# Mutational analysis of a minibinder against a Sel1 repeat protein

The target is a Sel1 repeat family protein from Alphaproteobacteria.

Target sequence: MRNRFVVMLLTSAVALSASFAQAATRSNGPIEMAKVEDPASEMKCLEAFVNSEFDFAHSLCLSLAQQGMPDAQLVTGLMYALGEGTEQNSNLAKLWLKEAVRNGSLEAKEALVDLKLAD

Starting 71-residue minibinder: SEAEVIKGAQAELKELMEAEDLAGLQQLAKDLTQYIKDKEGEPDPNPDHTAKTIAILKVTKVLIRRLIEAL

Predicted structure:
Amino acid sequence: MRNRFVVMLLTSAVALSASFAQAATRSNGPIEMAKVEDPASEMKCLEAFVNSEFDFAHSLCLSLAQQGMPDAQLVTGLMYALGEGTEQNSNLAKLWLKEAVRNGSLEAKEALVDLKLAD
Amino acid sequence: SEAEVIKGAQAELKELMEAEDLAGLQQLAKDLTQYIKDKEGEPDPNPDHTAKTIAILKVTKVLIRRLIEAL
Repeated sequence: MRNRFVVMLLTSAVALSASFAQAATRSNGPIEMAKVEDPASEMKCLEAFVNSEFDFAHSLCLSLAQQGMPDAQLVTGLMYALGEGTEQNSNLAKLWLKEAVRNGSLEAKEALVDLKLAD
Repeated sequence: SEAEVIKGAQAELKELMEAEDLAGLQQLAKDLTQYIKDKEGEPDPNPDHTAKTIAILKVTKVLIRRLIEAL
């Protein structure tokens, strides 16, 4: 019965707190070179996707996915499945989601089923 | 609307993260799980739009898990 985030929609139109986005933007420049192999960079990949920053998310998440990071592989697969930040491509979506499953992502296993990409 | 659900979840997550509210983050993840389950169990006249919404919310849950681990 309780649906907190629906109730918050009615009251949350006002404050765009930028601290979540500020962390992402303050990491630009030379620091971005160091983030590619960092668990914090994977979190920024997730943050970019949930904030609909799809071009940035695709660039960062793909790089981390190629390094074997399972949550980045999940997001990269979803972006190809949905055509967000990149051209839609079901074959690449399946490839990355299956790789995420191999690396332990339960969420990628659910995504393959939900998107009808499971074999 | 589903777009408003996403925006509300993002606003709630931001507030909980800034407050470092672990119990609130756990509750938000549970609420999102239930919302996703309800949407997947219902007939959907707009499957492509719902798939985008569900994907964003599922990644939001992953982000919440990672934030909890970082606390």

The site is a hydrophobic helical surface that includes target Met43, Leu46, Phe49, Val50 and Leu78, bordered by acidic residues such as Glu42, Asp71, Glu110 and Asp114. The starting binder engages it mainly through helix 3. All structures here are modeled, and every effect on binding is a prediction drawn from them rather than a measurement. Mutations always refer to the binder.

## 1. G8S + L32P

G8S + L32P is predicted to be strongly damaging relative to the starting design, which is retained. Neither position contacts the target steadily, before or after. Proline may disrupt helix 2, which could explain why the binder shifts and its Arg65 loses a salt bridge to target Asp71. An effect of Ser8 in helix 1 cannot be excluded.

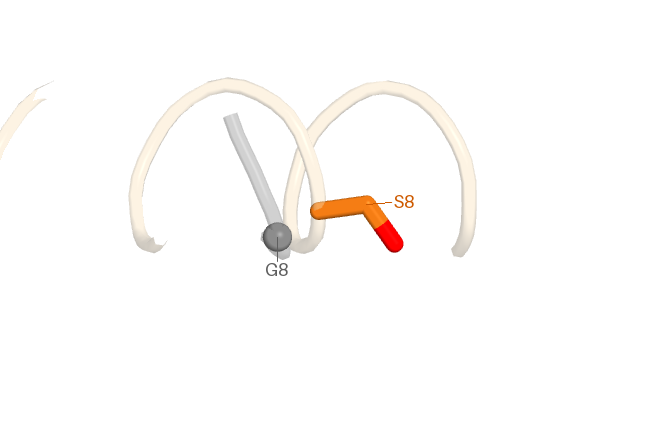
G8S, with the old residue gray and the new orange; target residues, blue in other close-ups, are too distant to appear. Throughout, dashed lines are the polar contacts of just the one model drawn; some don't hold up in repeat predictions, and the text doesn't count them.

## 2. K58M + V62R

K58M + V62R gives a predicted loss and is discarded. On helix 3, Met58 trades salt bridges with target Glu110 and Asp114 for packing against Glu107 and Ala111. Arg62 pairs with target Asp71 but gives up valine's contacts with Leu46 and Glu107. Binder Arg65 loses its own bridge to that aspartate, suggesting that the arginines compete.

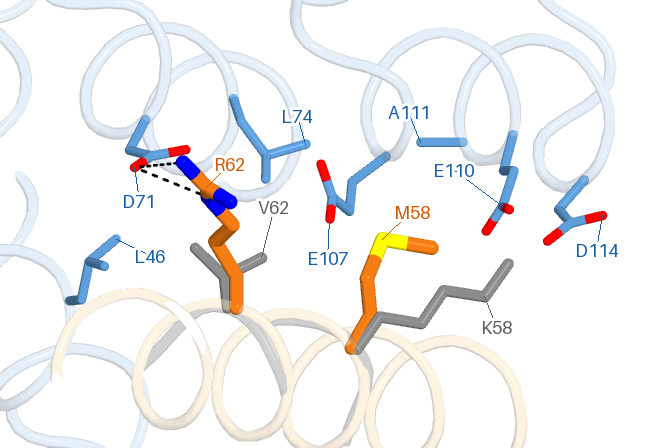
K58M and V62R with target Leu46, Asp71, Glu107, Glu110 and Asp114.

## 3. Q10M + N46D

Q10M + N46D is predicted to be advantageous and becomes the best design so far. In helix 1, Gln10 hydrogen-bonds to the backbone of target Val50, whereas Met10 packs against that residue, now joined by binder Thr60. Loop position 46 makes no steady contact in either form. Better hydrophobic coverage is a plausible cause, although the mutations are not tested separately.

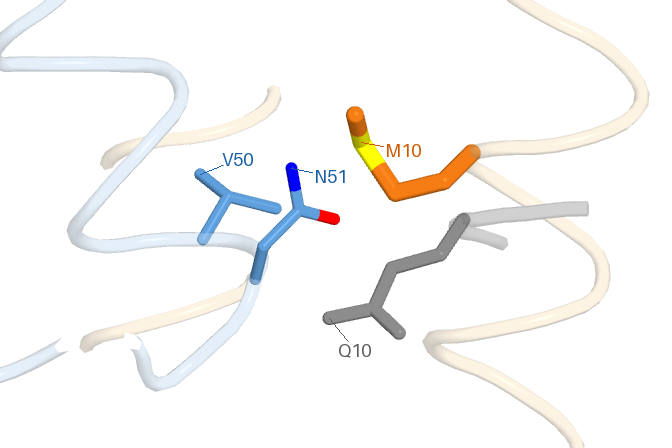
Q10M beside target Val50 and Asn51.

## 4. V62F + R66H

A large predicted loss follows V62F + R66H, and neither is kept. Phe62 preserves valine's contacts and adds target Leu46. His66, however, offers a hydrogen bond to target Asp71 where arginine forms salt bridges with both Glu42 and Asp71. The shorter, mostly neutral histidine probably suits this acidic pair poorly, and the bulkier Phe62 may contribute to the accompanying shift in pose.

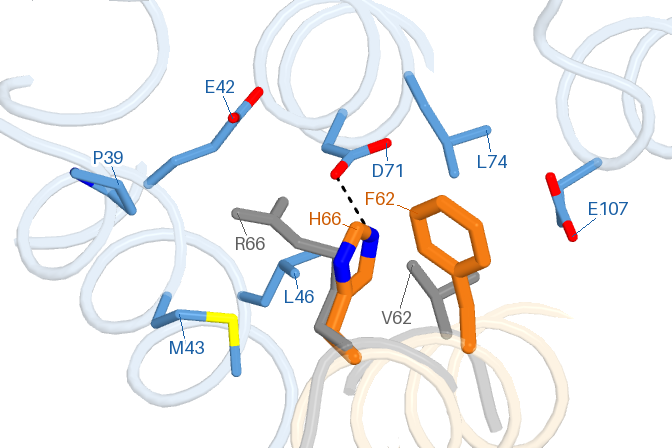
V62F and R66H with target Glu42, Met43, Leu46, Asp71 and Glu107.

## 5. K52T + L63N

K52T + L63N is predicted to be severely damaging and is rejected. Beforehand, helix 3 rests Lys52 against target Phe54 and Glu84, and Leu63 against target Met43 and Leu46. The candidate cannot be placed reliably, so its contacts are unknown. Burying a polar asparagine against hydrophobic side chains may be costly, and threonine lacks lysine's reach.

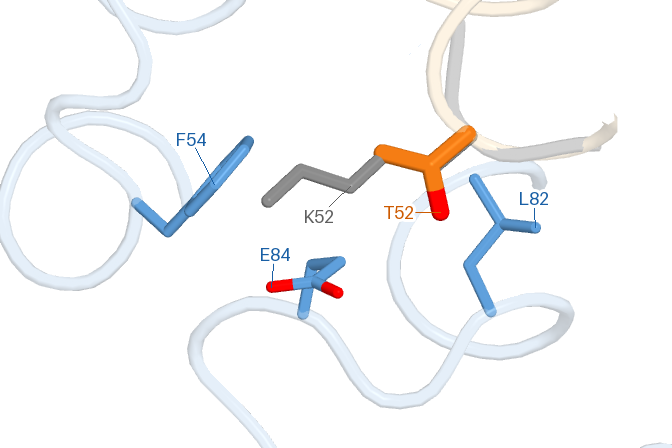
K52T overlaid on the earlier pose, near target Phe54, Leu82 and Glu84.

## 6. T60I + R66K

T60I + R66K is predicted to be tolerated, leaving the best design so far unchanged. Ile60 touches target Val50 just as threonine does, and Lys66 maintains the salt bridges to target Glu42 and Asp71. Alongside the histidine candidate, this suggests that position 66 needs a long, positive side chain rather than arginine specifically.

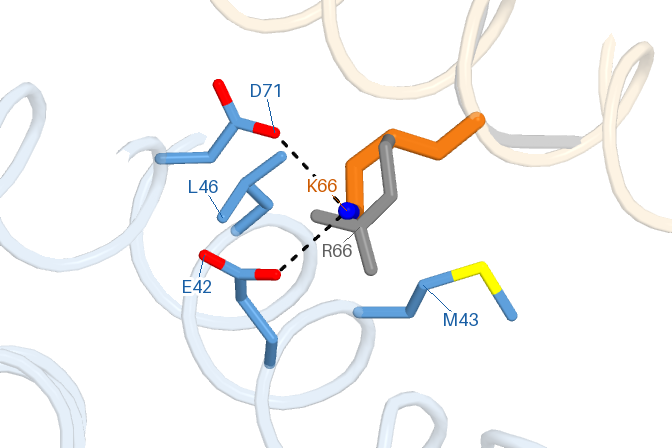
R66K among target Glu42, Met43, Leu46 and Asp71.

## 7. M10Y + V59Y

M10Y + V59Y produces a large predicted loss and is dropped. Met10 originally contacts target Val50, while Val59 on helix 3 nestles among target Leu46, Phe49, Val50 and Val75. No dependable binding mode emerges with the tyrosines. Crowding at the enclosed position 59 is a likely explanation, though this pair alone cannot establish it.

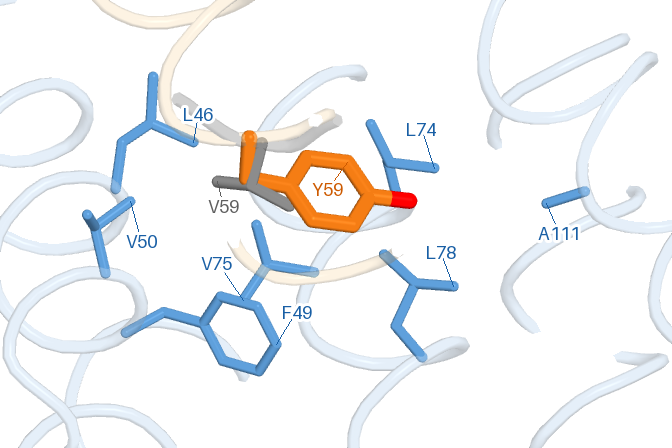
V59Y overlaid on the earlier pose, with target Leu46, Phe49, Val50 and Val75.

## 8. K58Y + R65W

For K58Y + R65W, the predicted loss is large, and the candidate is set aside. Tyr58 replaces a salt bridge to target Asp114 with a hydrogen bond and packing. Further along helix 3, Trp65 only grazes target Glu107, whereas arginine pairs with both Asp71 and Glu107. Binder Arg66 also loses its bridge to target Glu42, pointing to weakened charge complementarity.

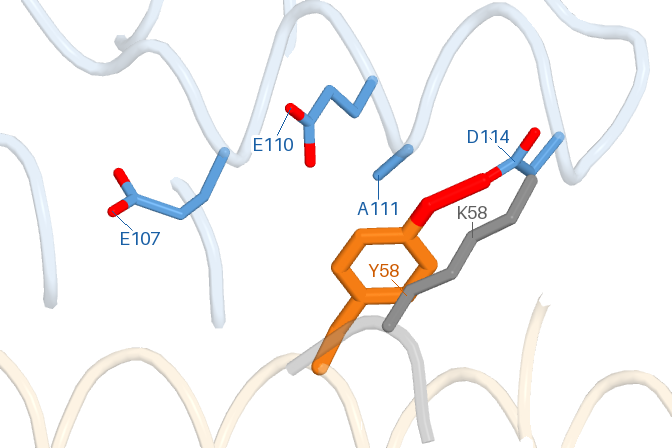
K58Y with target Glu107, Glu110, Ala111 and Asp114.

## 9. L28F + L67Y

L28F + L67Y yields a predicted gain, and both mutations are carried forward. Leu28 on helix 2 has no steady partner, but Phe28 lies against target Arg4 and Phe5. The pose adjusts, bringing binder Val5 to target Leu9 and binder Asp31 to target Asn3. On helix 3, Tyr67 retains leucine's contact with target Met43. Engaging the target's N-terminal segment may underlie the gain, but either mutation could contribute.

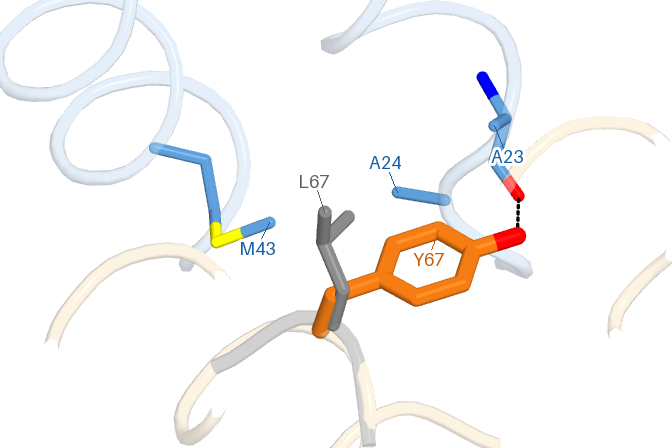
L67Y near target Ala23, Ala24 and Met43.

## 10. E4P + I56F

E4P + I56F is predicted to be neutral and is not adopted. Early in helix 1, Pro4 brushes target Ser12, where glutamate has no steady contact. On helix 3, Phe56 keeps isoleucine's contact with target Val50 and exchanges Phe49 for Ala18. A larger hydrophobic residue apparently fits here without net benefit.

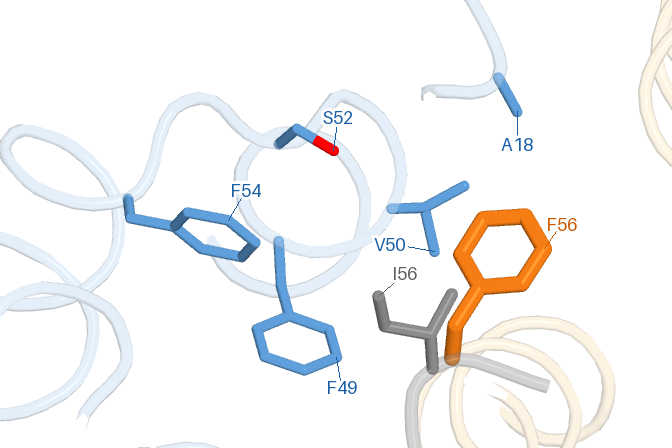
I56F with target Ala18, Phe49, Val50 and Phe54.

## 11. E4A + Y67L

E4A + Y67L is predicted to be damaging, so Glu4 and Tyr67 stay. Ala4 gains only marginal contact with target Ser12 and Ala15, and Leu67 meets target Met43 as tyrosine does. These contacts do not explain the loss, although it is consistent with a preference for tyrosine at position 67.

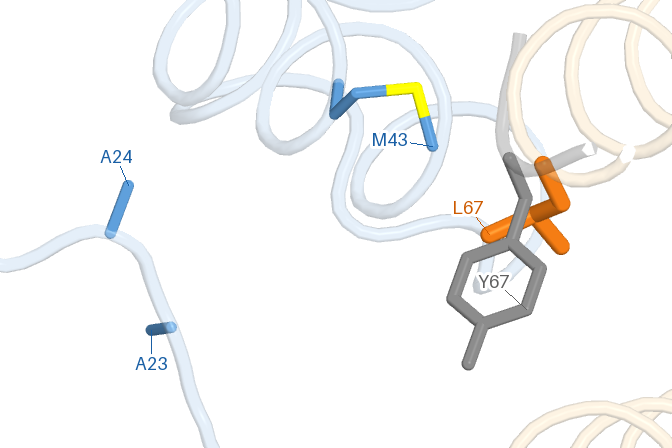
Y67L near target Ala23, Ala24 and Met43.

## 12. A9D + I56K

A9D + I56K brings a predicted loss and is not retained. In helix 1, Asp9 replaces alanine's packing against target Phe5 with a hydrogen bond to its backbone and a salt bridge to Arg4. Lys56 hydrogen-bonds to target Ser52 and the Thr11 backbone but leaves Phe49. The binder moves, losing its Asp31 contacts with target Asn3. The new polar interactions seem not to repay the lost packing.

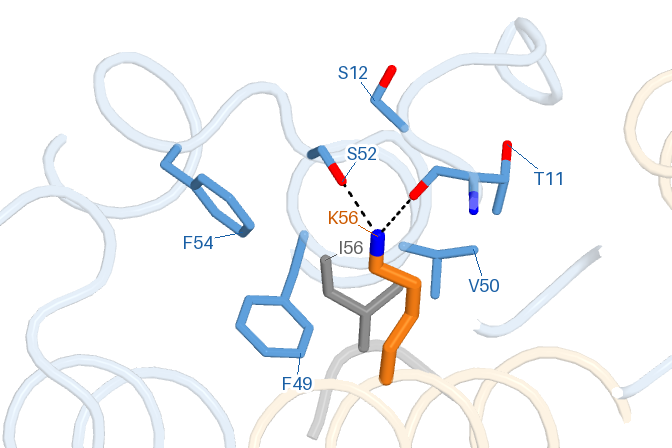
I56K with target Thr11, Phe49, Val50 and Ser52.

## 13. L13F + I56R

L13F + I56R is predicted to be damaging, and the best design so far stands. Neither residue at position 13 in helix 1 contacts the target steadily. Arg56 preserves packing with target Phe49 and Val50 while adding Phe54, a hydrogen bond to Ser52 and a salt bridge to Glu84. Partly burying a charge may offset these additions, as may the lost packing of binder Asp31 against target Asn3 and Arg4.

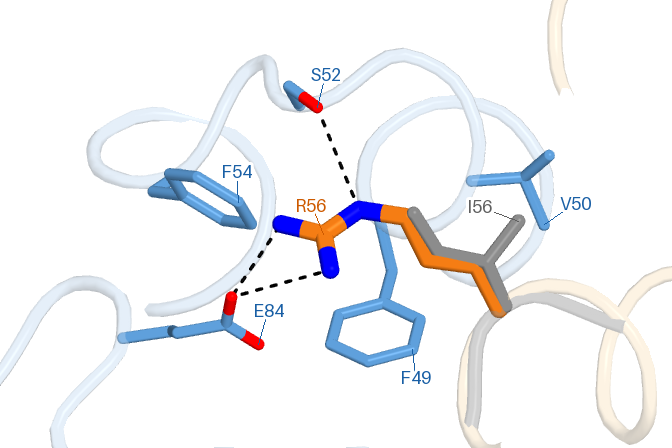
I56R with target Phe49, Val50, Ser52, Phe54 and Glu84.

## 14. K58I + Y67L

With K58I + Y67L, a large loss is predicted, and both are discarded. Ile58 exchanges salt bridges to target Glu110 and Asp114 for packing against Leu74, Glu107 and Ala111. In the shifted pose, Leu67 lacks tyrosine's contact with target Met43, and binder Phe28 separates from target Arg4. The branched isoleucine may displace helix 3, but its effect is confounded by the removal of Tyr67.

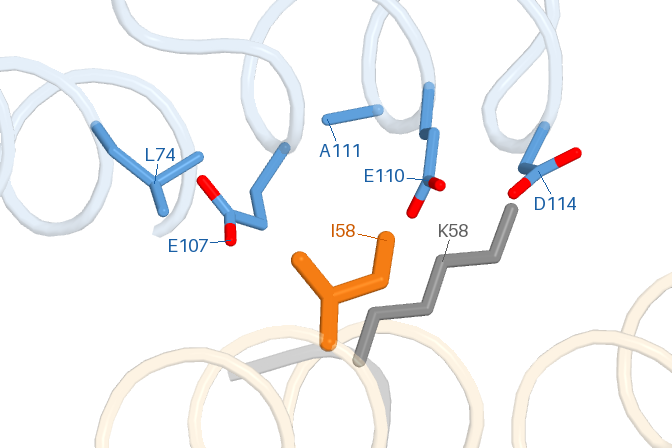
K58I with target Leu74, Glu107, Glu110, Ala111 and Asp114.

## 15. G41N + K58A

G41N + K58A is predicted to be advantageous and becomes the best design so far. Ala58 surrenders lysine's salt bridges and only skims target Leu74, Leu78, Glu107 and Ala111. Position 41 in helix 2 remains without a steady partner. The binder resettles, bringing its Ser1 and Glu4 to target Ser12 and moving its Glu40 away from the like-charged target Glu110 and Asp114. A small residue at 58 may permit this seating, though Asn41 could also contribute.

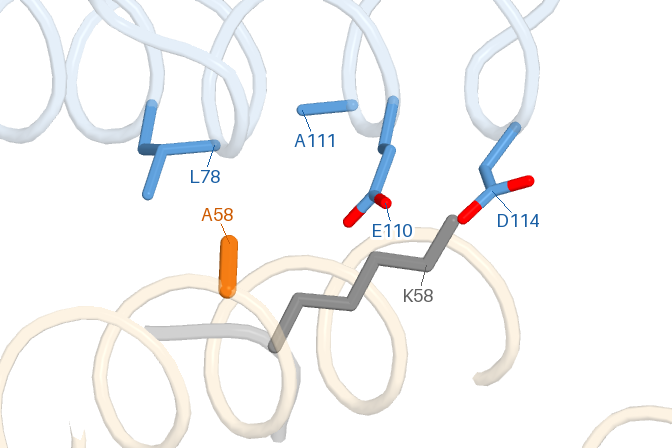
K58A with target Leu78, Glu110, Ala111 and Asp114.

## 16. M10Y + I68E

M10Y + I68E is predicted to be tolerated but is not carried forward. Tyr10 keeps methionine's contacts with target Phe49, Val50 and Phe54 and hydrogen-bonds to Glu84, while binder Ser1 and Glu4 release target Ser12. Position 68 on helix 3 has no steady contact either way. This tolerance suggests that V59Y is the main liability in candidate 7.

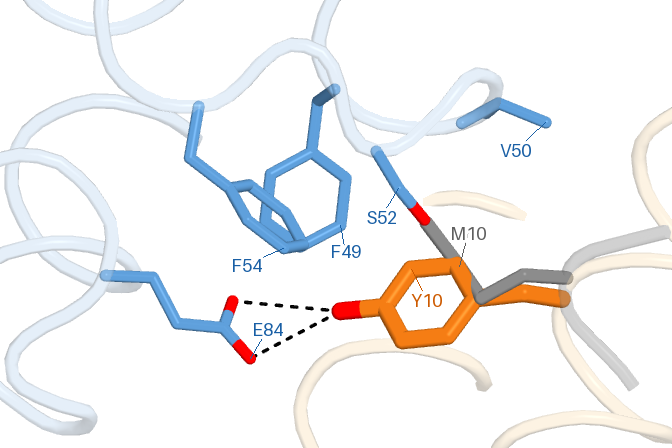
M10Y with target Phe49, Val50, Phe54 and Glu84.

## Final design and interface preferences

Candidate 15 is the best overall, carrying Q10M + L28F + G41N + N46D + K58A + L67Y. It shows a large predicted gain over the start and a confidently modeled interface.

Final sequence: SEAEVIKGAMAELKELMEAEDLAGLQQFAKDLTQYIKDKENEPDPDPDHTAKTIAILAVTKVLIRRYIEAL

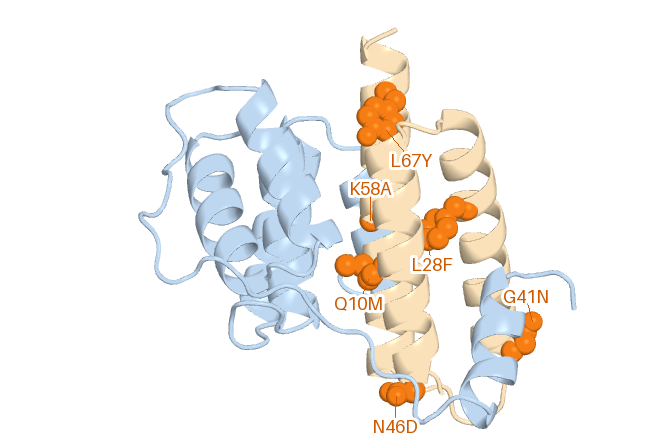
The final complex, with the target pale blue, the binder pale orange and mutated side chains as orange spheres.

Because mutations come in pairs, individual preferences are inferences. The predictions favor a helix 3 that places aliphatic Val59, Val62 and Leu63 on the patch formed by target Met43, Leu46 and Phe49, with Tyr67 alongside. They also favor positive charge facing target Glu42, Asp71 and Glu107: arginine at binder position 65, and arginine or lysine at 66. At 58, alanine fares best despite the nearby acids.

Beyond these, they favor methionine or tyrosine at binder position 10 and isoleucine or phenylalanine at 56, near target Val50. Binder Val5, Ala9, Phe28 and Tyr35 supply a hydrophobic surface for target Phe5.

The predictions disfavor proline within helix 2, bulky replacements at binder positions 58, 59 and 62, charge at 56, a polar residue at 63, and loss of positive charge at 65 or 66. An added salt bridge or hydrogen bond does not by itself ensure a predicted gain.